# Nanobody swaps at the interface with PqqD

The target is the pyrroloquinoline quinone biosynthesis peptide chaperone PqqD from Actinomycetes.

Target sequence: MSADRAWRPRVAASAVLRRDHVRRSDVLLLPERVVVLHGSGRAVLDLCDGSRTVEEITAALGRAHSGPVAADDVASFLGRLRTQGCLR

Starting nanobody (the binder, numbered sequentially): QVQLVESGGGLVQVGGSLRLSCVVSGSIPSDSEFGWYRQAPGKRREMVADIDVFDTEVYAGSVKGRFTISRDNAKKTSYLQMNNVKPEDTGVYYCRLLGKGDYWGQGTQVTVSS

Computed backbone of the complex, before any changes:
């Protein structure tokens, strides 16, 4: 799937989201990858349940923050996690 | 024009530590992310660690718990802290800057000896 307007990101079924109390961070565990999440990155993944396009995710983040969220940053984040096998 | 310079490679004993640095000269696009890749002799270049604009770190399973990627945007630098190194960590380590462009450094050799 191209990283176009129709894509509705979903966290991969093999991924497990956990709190790492030692690192004081959230981690997404996959068979061959470990993703360490902070602040905004975690908030983006909370919206990746397959029901929202990238545009809708960006808009939702903008409503939750005190200002607009950079759409390019959200798209880049999601695209890279897709390439890493973290999103479908 | 953008150029990446890796440093900090060298000889390290099994179980030891090494810190690699990647300094970017020139203008960094605002949404650029750093990656570290490695290539062992006769093998394909593989991703080791990645840090994006949200400071989200991604690690290959083979290095989890041993390597840590970080970035310092003010210094236009990424670091790869390599701890508890193993012989399989031997290879040429490449820094990558990815965003609107895709740039690679020339690599720095890491050799793990027993």
């Amino acid at each position: 799937m191209s990283a176009d307007r129709a894509w509705r990101p979903r966290v991969a079924a093999s991924a497990v989201l956990r709190r790492d109390h030692v690192r004081r961070s959230d981690v997404l565990l996959l068979p061959e990858r470990v993703v360490v999440l902070h602040g905004s990155g975690r908030a983006v993944l909370d919206l990746c349940d397959g029901s929202r396009t990238v545009e809708e995710i960006t808009a939702a983040l903008g409503r939750a923050h005190s200002g607009p969220v950079a759409a390019d940053d959200v798209a880049s984040f999601l695209g890279r996690l897709r390439t890493q096998g973290c999103l479908r | 024009q953008v150029q990446l310079v890796e440093s900090g490679g060298g000889l390290v004993q099994v179980g030891g530590s090494l810190r690699l640095s990647c300094v970017v000269s020139g203008s960094i696009p605002s949404d650029s992310e750093f990656g570290w890749y490695r290539q062992a002799p006769g093998k394909r270049r593989e991703m080791v660690a990645d840090i994006d604009v949200f400071d989200t770190e991604v690690y290959a399973g083979s290095v989890k718990g041993r390597f840590t990627i970080s970035r310092d945007n003010a210094k236009k630098t990424s670091y790869l802290q390599m701890n508890n190194v193993k012989p399989e960590d031997t290879g040429v380590y490449y820094c990558r800057l990815l965003g609107k462009g895709d740039y690679w450094g020339q690599g720095t050799q890491v050799t793990v000896s027993s």

All structures and outcomes here come from computer prediction, and none is measured in an assay.

## CDR2 and its contacts

The first step applies D55R to the starting design, which serves as the template (the best design so far) until another replaces it. Binder Asp55 only grazes target Val36 and His38. The swap is predicted to impair binding severely. No reliable pose emerges, so the acidic side chain may matter in ways its faint contacts do not reveal.

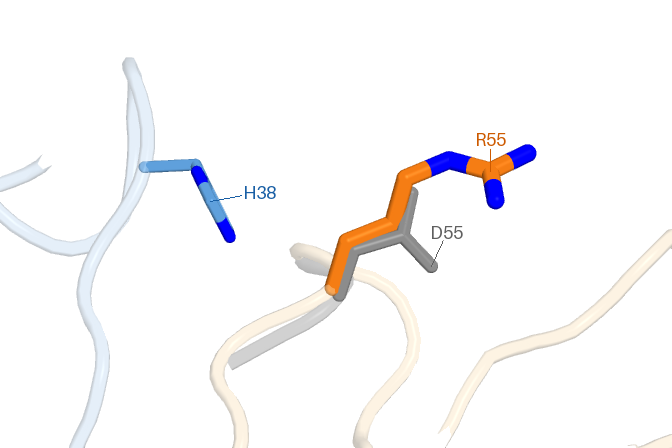
D55R beside target His38, with the old side chain gray, the new one orange and target residues blue. These views use one predicted model apiece and draw its polar contacts as dashes; the text goes by what most predictions agree on, which may be fewer bonds.

E57D shortens binder Glu57, which pairs backbones with target Val36, rests against it and hydrogen-bonds to His38. This is predicted to be highly damaging. The complex cannot be placed with confidence, and since the charge is unchanged, reach or backbone preference is the likelier cause.

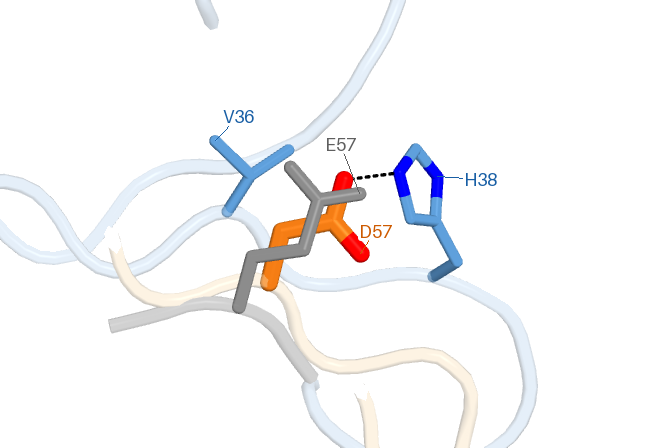
E57D with target Val36 and His38.

D50E lengthens binder Asp50, a hydrogen-bond partner of target Gln84. Binding is predicted to improve, and Glu50 enters the template. It makes only light contact with target Arg80 and Gln84 in this model, but the extra methylene plausibly brings its negative charge nearer the arginine.

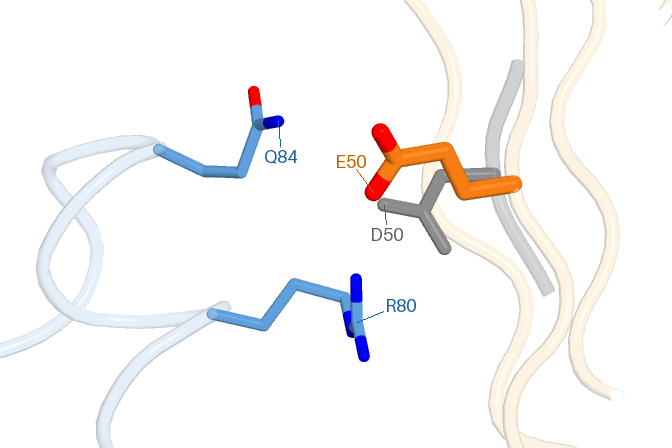
D50E with target Arg80 and Gln84.

D55S puts a small, neutral side chain where binder Asp55 brushes target Val36 and His38. The swap is predicted to impair binding greatly. Again there is no dependable pose, so arginine's bulk cannot be the whole explanation at this position. Aspartate may help shape the CDR2 turn.

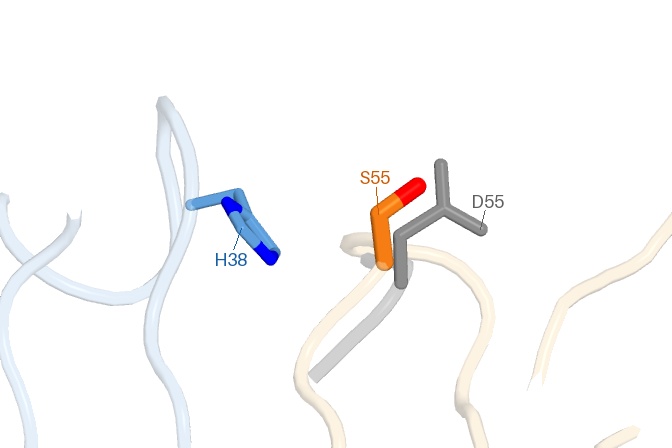
D55S beside target His38.

T56N replaces binder Thr56, which lies against target Phe77. It is predicted to be very damaging. Asn56 still meets Phe77, reaches target Leu37 and hydrogen-bonds to the His38 backbone, while binder Met47 leaves target Arg33. Threonine's branched, partly nonpolar side chain probably suits the aromatic ring better than an amide does.

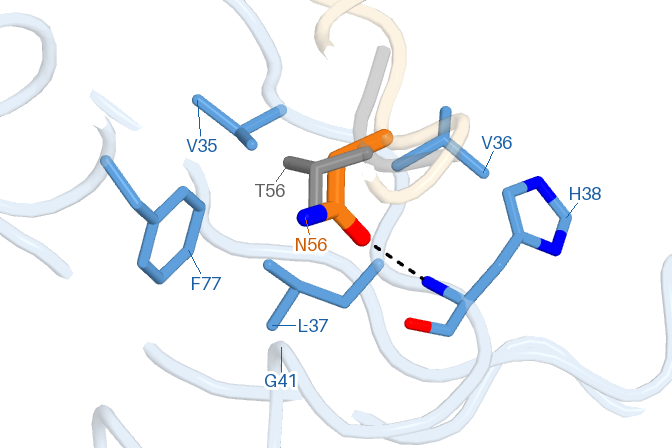
T56N among target Val35, Val36, Leu37, His38, Gly41 and Phe77.

The next step combines S32A and V58I. Binder Ser32, in CDR1, has no persistent target contact, while Val58 sits against target Val35 and Gln84. The pair is predicted to be strongly advantageous, and both swaps join the template. Ala32 stays clear of the target, and Ile58 adds target Leu81, possibly filling a hydrophobic gap. Binder Glu33 loses its salt bridge to target Arg80, and binder Glu57 its hydrogen bond to target His38. This step alone cannot divide the credit between the swaps.

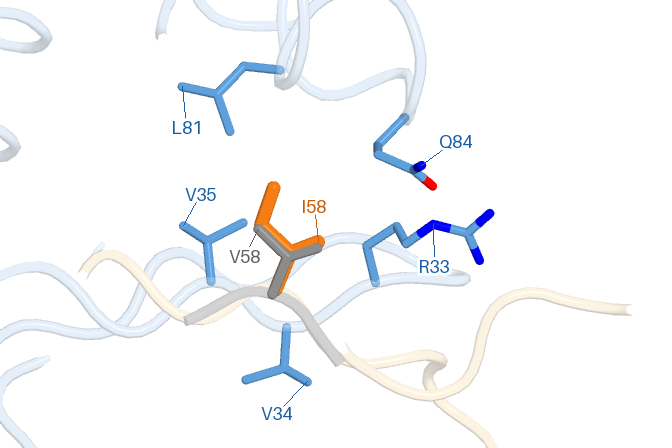
V58I among target Arg33, Val34, Val35, Leu81 and Gln84.

## The loops around target Arg80

R96Y and L98I alter CDR3 together. Binder Arg96 holds a positive charge near target Arg80, which binder Leu98 just skims. Binding is predicted to be heavily impaired. Tyr96 finds no lasting contact, and Ile98 settles against Arg80. Removing a repulsion and adding packing both look helpful, so the contacts leave the loss unexplained.

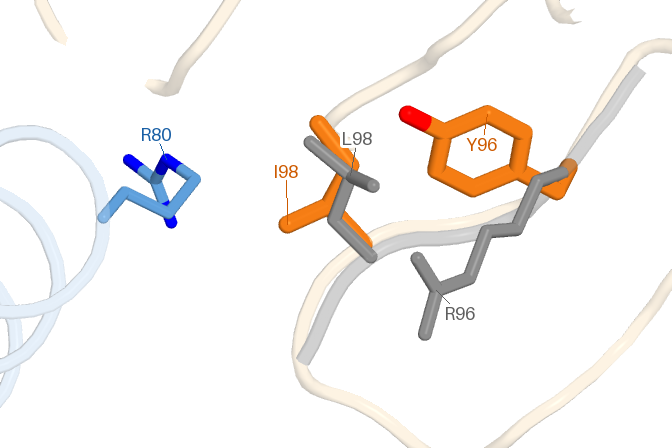
R96Y and L98I near target Arg80.

E33D is paired with D55S. Binder Glu33 lightly touches target Ser76, as binder Asp55 does target Val36 and His38. The combination is predicted to be severely damaging. Asp33 forms a salt bridge with target Arg80 and Ser55 keeps the faint contacts, but binder Phe54 slips off target Gly41. D55S is costly by itself on an earlier template, so it may account for the result.

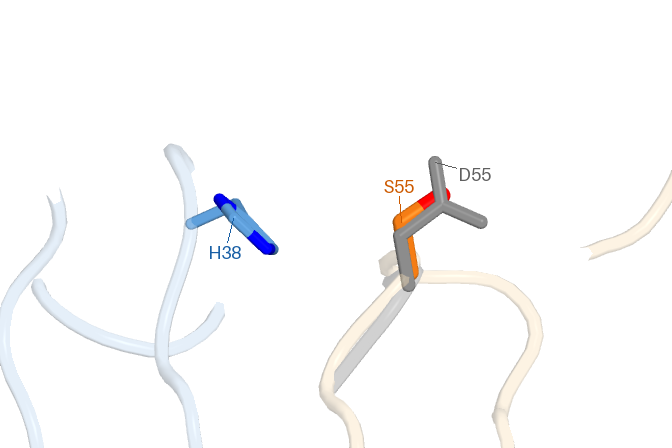
D55S next to target His38.

E33L accompanies Y59F. Binder Glu33 grazes target Ser76, and binder Tyr59 both pairs backbones with target Val34 and covers Val36. These swaps are predicted to impair binding. Phe59 preserves the tyrosine's contacts and Leu33 leans on target Arg80. Binder Asp31 and Tyr37 gain hydrogen bonds to target Ser76 and Arg80, respectively, while binder Phe54 loses target Gly41. The cost could lie in the missing charge, the missing hydroxyl or both.

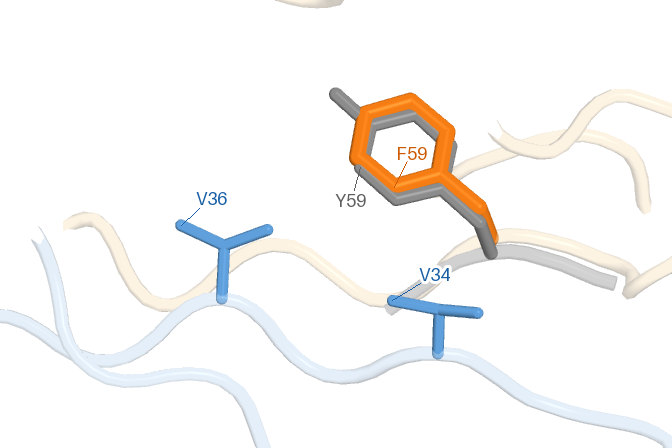
Y59F with target Val34 and Val36.

R96G removes the binder side chain whose positive charge lies close to target Arg80. The swap is predicted to be damaging. Gly96 makes no stable contact, although binder Glu57 regains target His38 and binder Ile58 reaches target Arg80. Arg96 may support the nanobody's own loop structure, a benefit that could outweigh the repulsion.

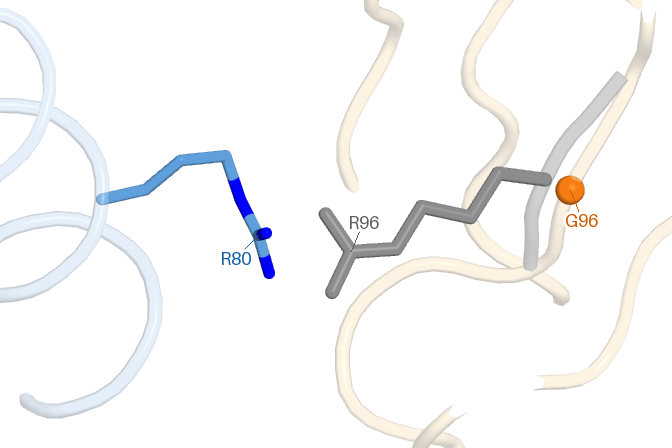
R96G near target Arg80.

E50R reverses the charge of binder Glu50, which in the current template lies against target Arg80, forms a salt bridge with it and hydrogen-bonds to Gln84. It is predicted to impair binding sharply. Arg50 touches Gln84 but sets a like charge beside Arg80, the probable source of the penalty. The binder appears to shift: its Ser30 and Asp31 engage target Asp73, while its Met47, Val53 and Phe54 lose target Arg33, Asp73 and Gly41, respectively.

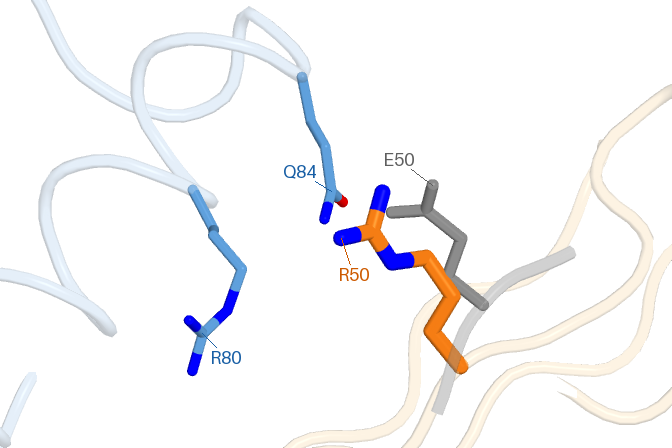
E50R with target Arg80 and Gln84.

## The target's edge strand

E57R exchanges binder Glu57, which lies on target Val36 and pairs with its backbone, for a basic residue. The change is predicted to be highly damaging. No trustworthy pose results. Taken with E57D, this suggests that the site depends on both the length and the charge of glutamate.

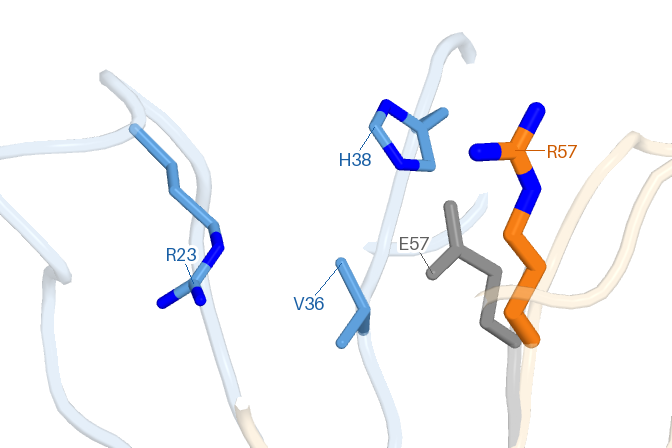
E57R with target Arg23, Val36 and His38.

Y59G strips the ring from binder Tyr59, which covers target Val36 and shares a backbone hydrogen bond with Val34. Binding is predicted to be greatly impaired. The backbone bond survives but the Val36 packing disappears, and a new salt bridge from binder Asp52 to target Arg80 does not compensate. Glycine probably both uncovers the valine and loosens the binder's strand.

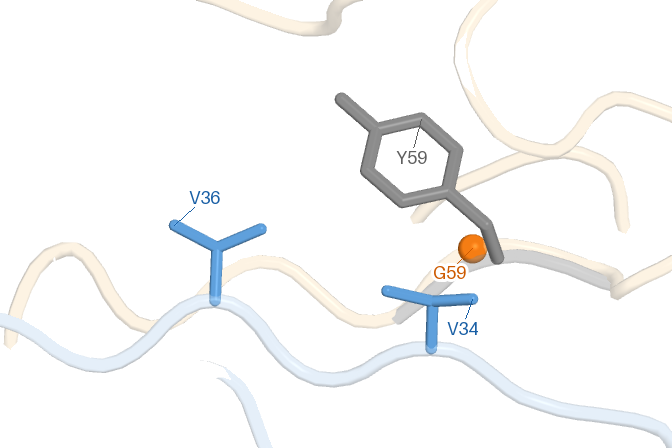
Y59G with target Val34 and Val36.

## The target's helical face

E50L places a hydrocarbon side chain where binder Glu50 forms a salt bridge with target Arg80 and a hydrogen bond with Gln84. It is predicted to be very damaging. Leu50 merely rests on Gln84, binder Asp31 and Glu33 take up contacts with Arg80, and binder Phe54 leaves target Gly41. Since aspartate, arginine and leucine all trail glutamate here, a negative charge with enough reach seems to be what counts.

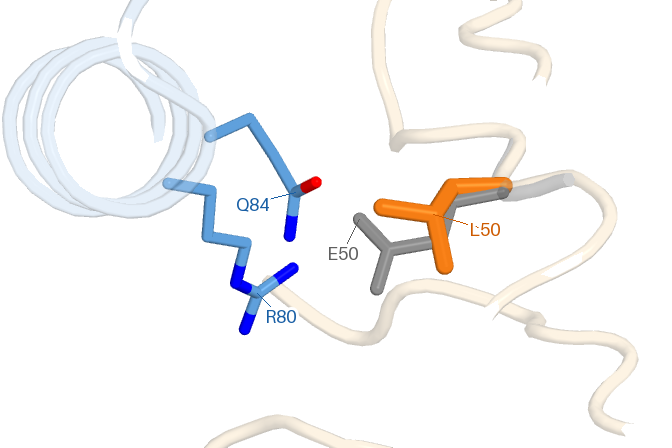
E50L with target Arg80 and Gln84.

F54I comes with L98S. Binder Phe54 nestles among target Ser40, Gly41, Asp73, Val74 and Phe77, whereas binder Leu98 hardly reaches target Arg80. Together they are predicted to impair binding severely. Ile54 retains only Phe77, and Ser98 has no steady partner. Losing the broad ring between the target's helices is the likelier cause, though neither swap is tested alone.

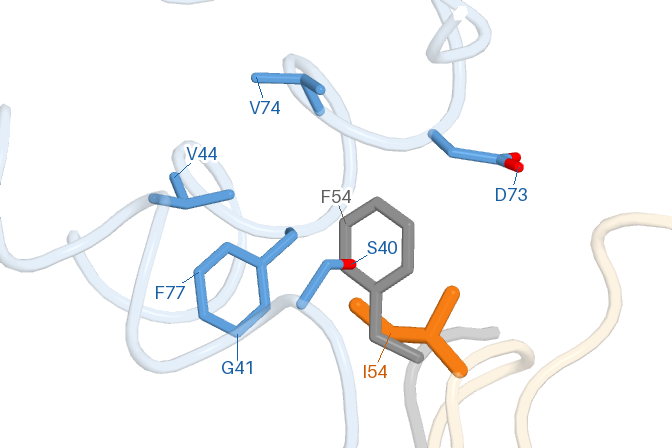
F54I among target Ser40, Gly41, Val44, Asp73, Val74 and Phe77.

I58V restores the starting residue in place of binder Ile58, which contacts target Val35, Leu81 and Gln84. The reversal is predicted to be damaging. Val58 no longer reaches Leu81, although binder Glu33 recovers its salt bridge to target Arg80 and binder Glu57 its bond to target His38. Because Ala32 remains, this step isolates a benefit from isoleucine, most likely through fuller hydrophobic packing.

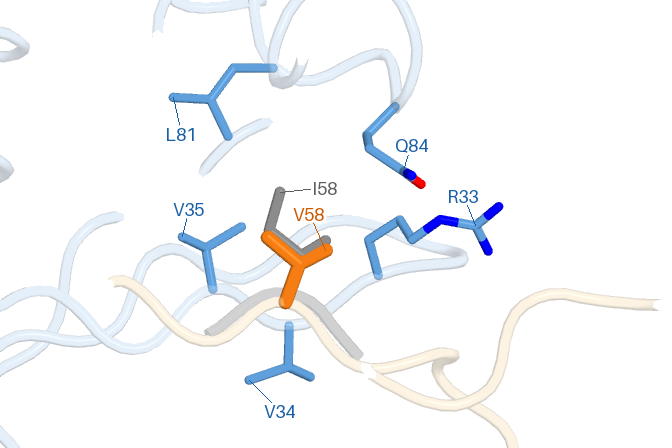
I58V among target Arg33, Val34, Val35, Leu81 and Gln84.

## The CDR2 turn and its flanks

E50L is combined with D55L. Binder Glu50 makes polar bonds to target Arg80 and Gln84, and binder Asp55 skims target Val36 and His38. Binding is predicted to be heavily impaired. Leu50 keeps only packing on Gln84, and Leu55 faintly meets His38. Binder Val53 and Phe54 leave target Asp73 as binder Ser30 and Asp31 move onto it. E50L is very costly alone, so the share of D55L is unknown.

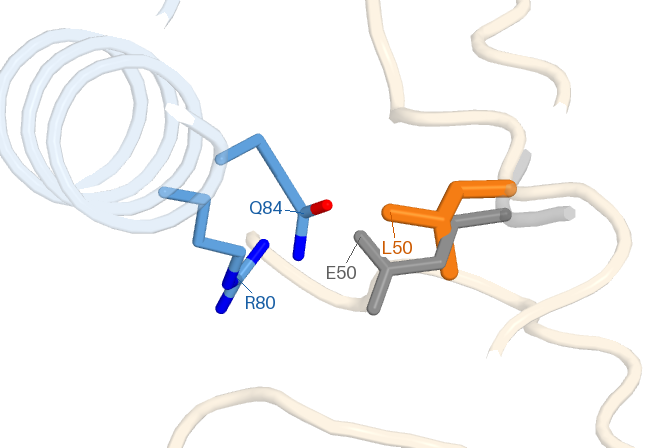
E50L beside target Arg80 and Gln84.

D55I and E57Y remove acidic side chains from CDR2. Binder Asp55 sits at the fringe of target Val36 and His38, and binder Glu57 pairs with and lies against Val36. The step is predicted to be severely damaging. The complex has no well-defined pose, in keeping with the single swaps at both positions, but the effects cannot be separated.

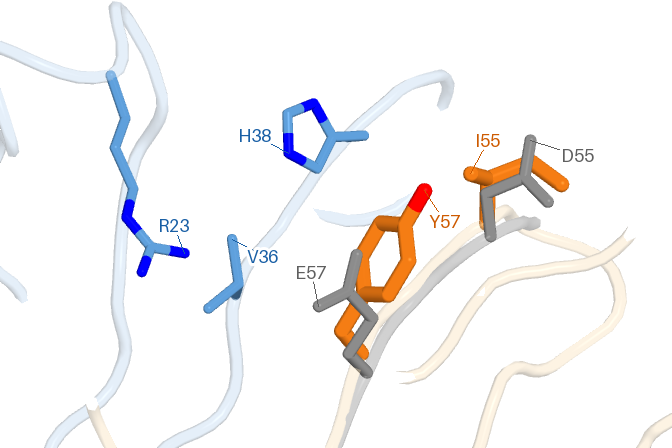
D55I and E57Y with target Arg23, Val36 and His38.

D52T replaces binder Asp52, which makes only glancing contact with target Phe77. The swap is predicted to be advantageous and is kept in the template. Thr52 rests against target Arg80. Binder Val53 gains target Phe77, binder Phe54 gains target Val44, and binder Glu33 hydrogen-bonds to target Ser76. A neutral, branched residue may let the loop seat more closely on this partly hydrophobic surface.

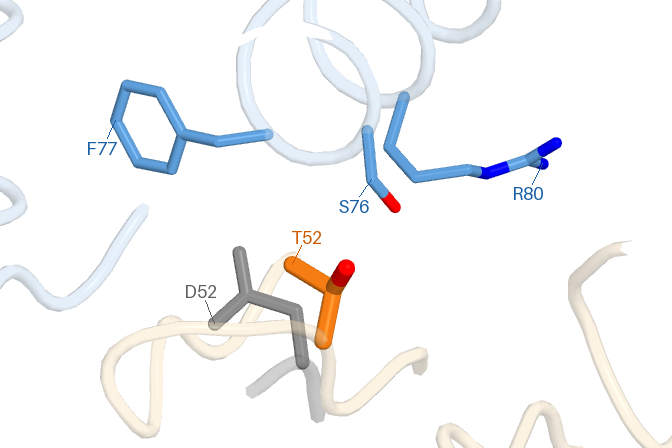
D52T with target Ser76, Phe77 and Arg80.

## The interface as a whole

The best design carries S32A, D50E, D52T and V58I. It is predicted to bind far better than the starting nanobody, and its interface is modelled with confidence.

Best design: QVQLVESGGGLVQVGGSLRLSCVVSGSIPSDAEFGWYRQAPGKRREMVAEITVFDTEIYAGSVKGRFTISRDNAKKTSYLQMNNVKPEDTGVYYCRLLGKGDYWGQGTQVTVSS

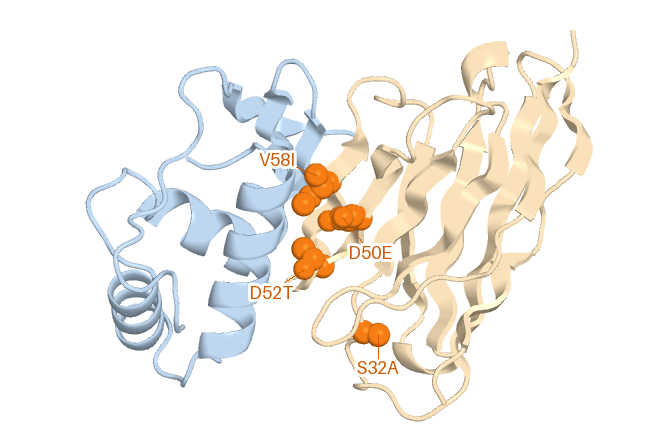
The whole complex, with the target pale blue, the binder pale orange and side chains that differ from the start as orange spheres.

The predictions favor a binder that pairs with the target's edge strand while covering the neighboring helices, chiefly through CDR2. Binder Glu57, Tyr59 and Gly61 make backbone hydrogen bonds to target Val36, Val34 and Glu32, respectively. Side chains matter here too: position 57 favors glutamate, which can reach target His38, and position 59 favors a ring over target Val36.

On the helical face, the models prefer glutamate at binder position 50 for target Arg80 and Gln84, and isoleucine at 58 to reach target Leu81. Threonine suits binder positions 52 and 56, against target Arg80 and Phe77. An aromatic residue at binder position 54 appears to fit between the helices, though that evidence comes from a paired swap.

The predictions disfavor a positive or hydrophobic residue at binder position 50, a shorter or basic one at 57, asparagine at 56 and glycine at 59. They also favor retaining binder Asp55 and Arg96, although the first has little contact with the target and the second faces a like charge.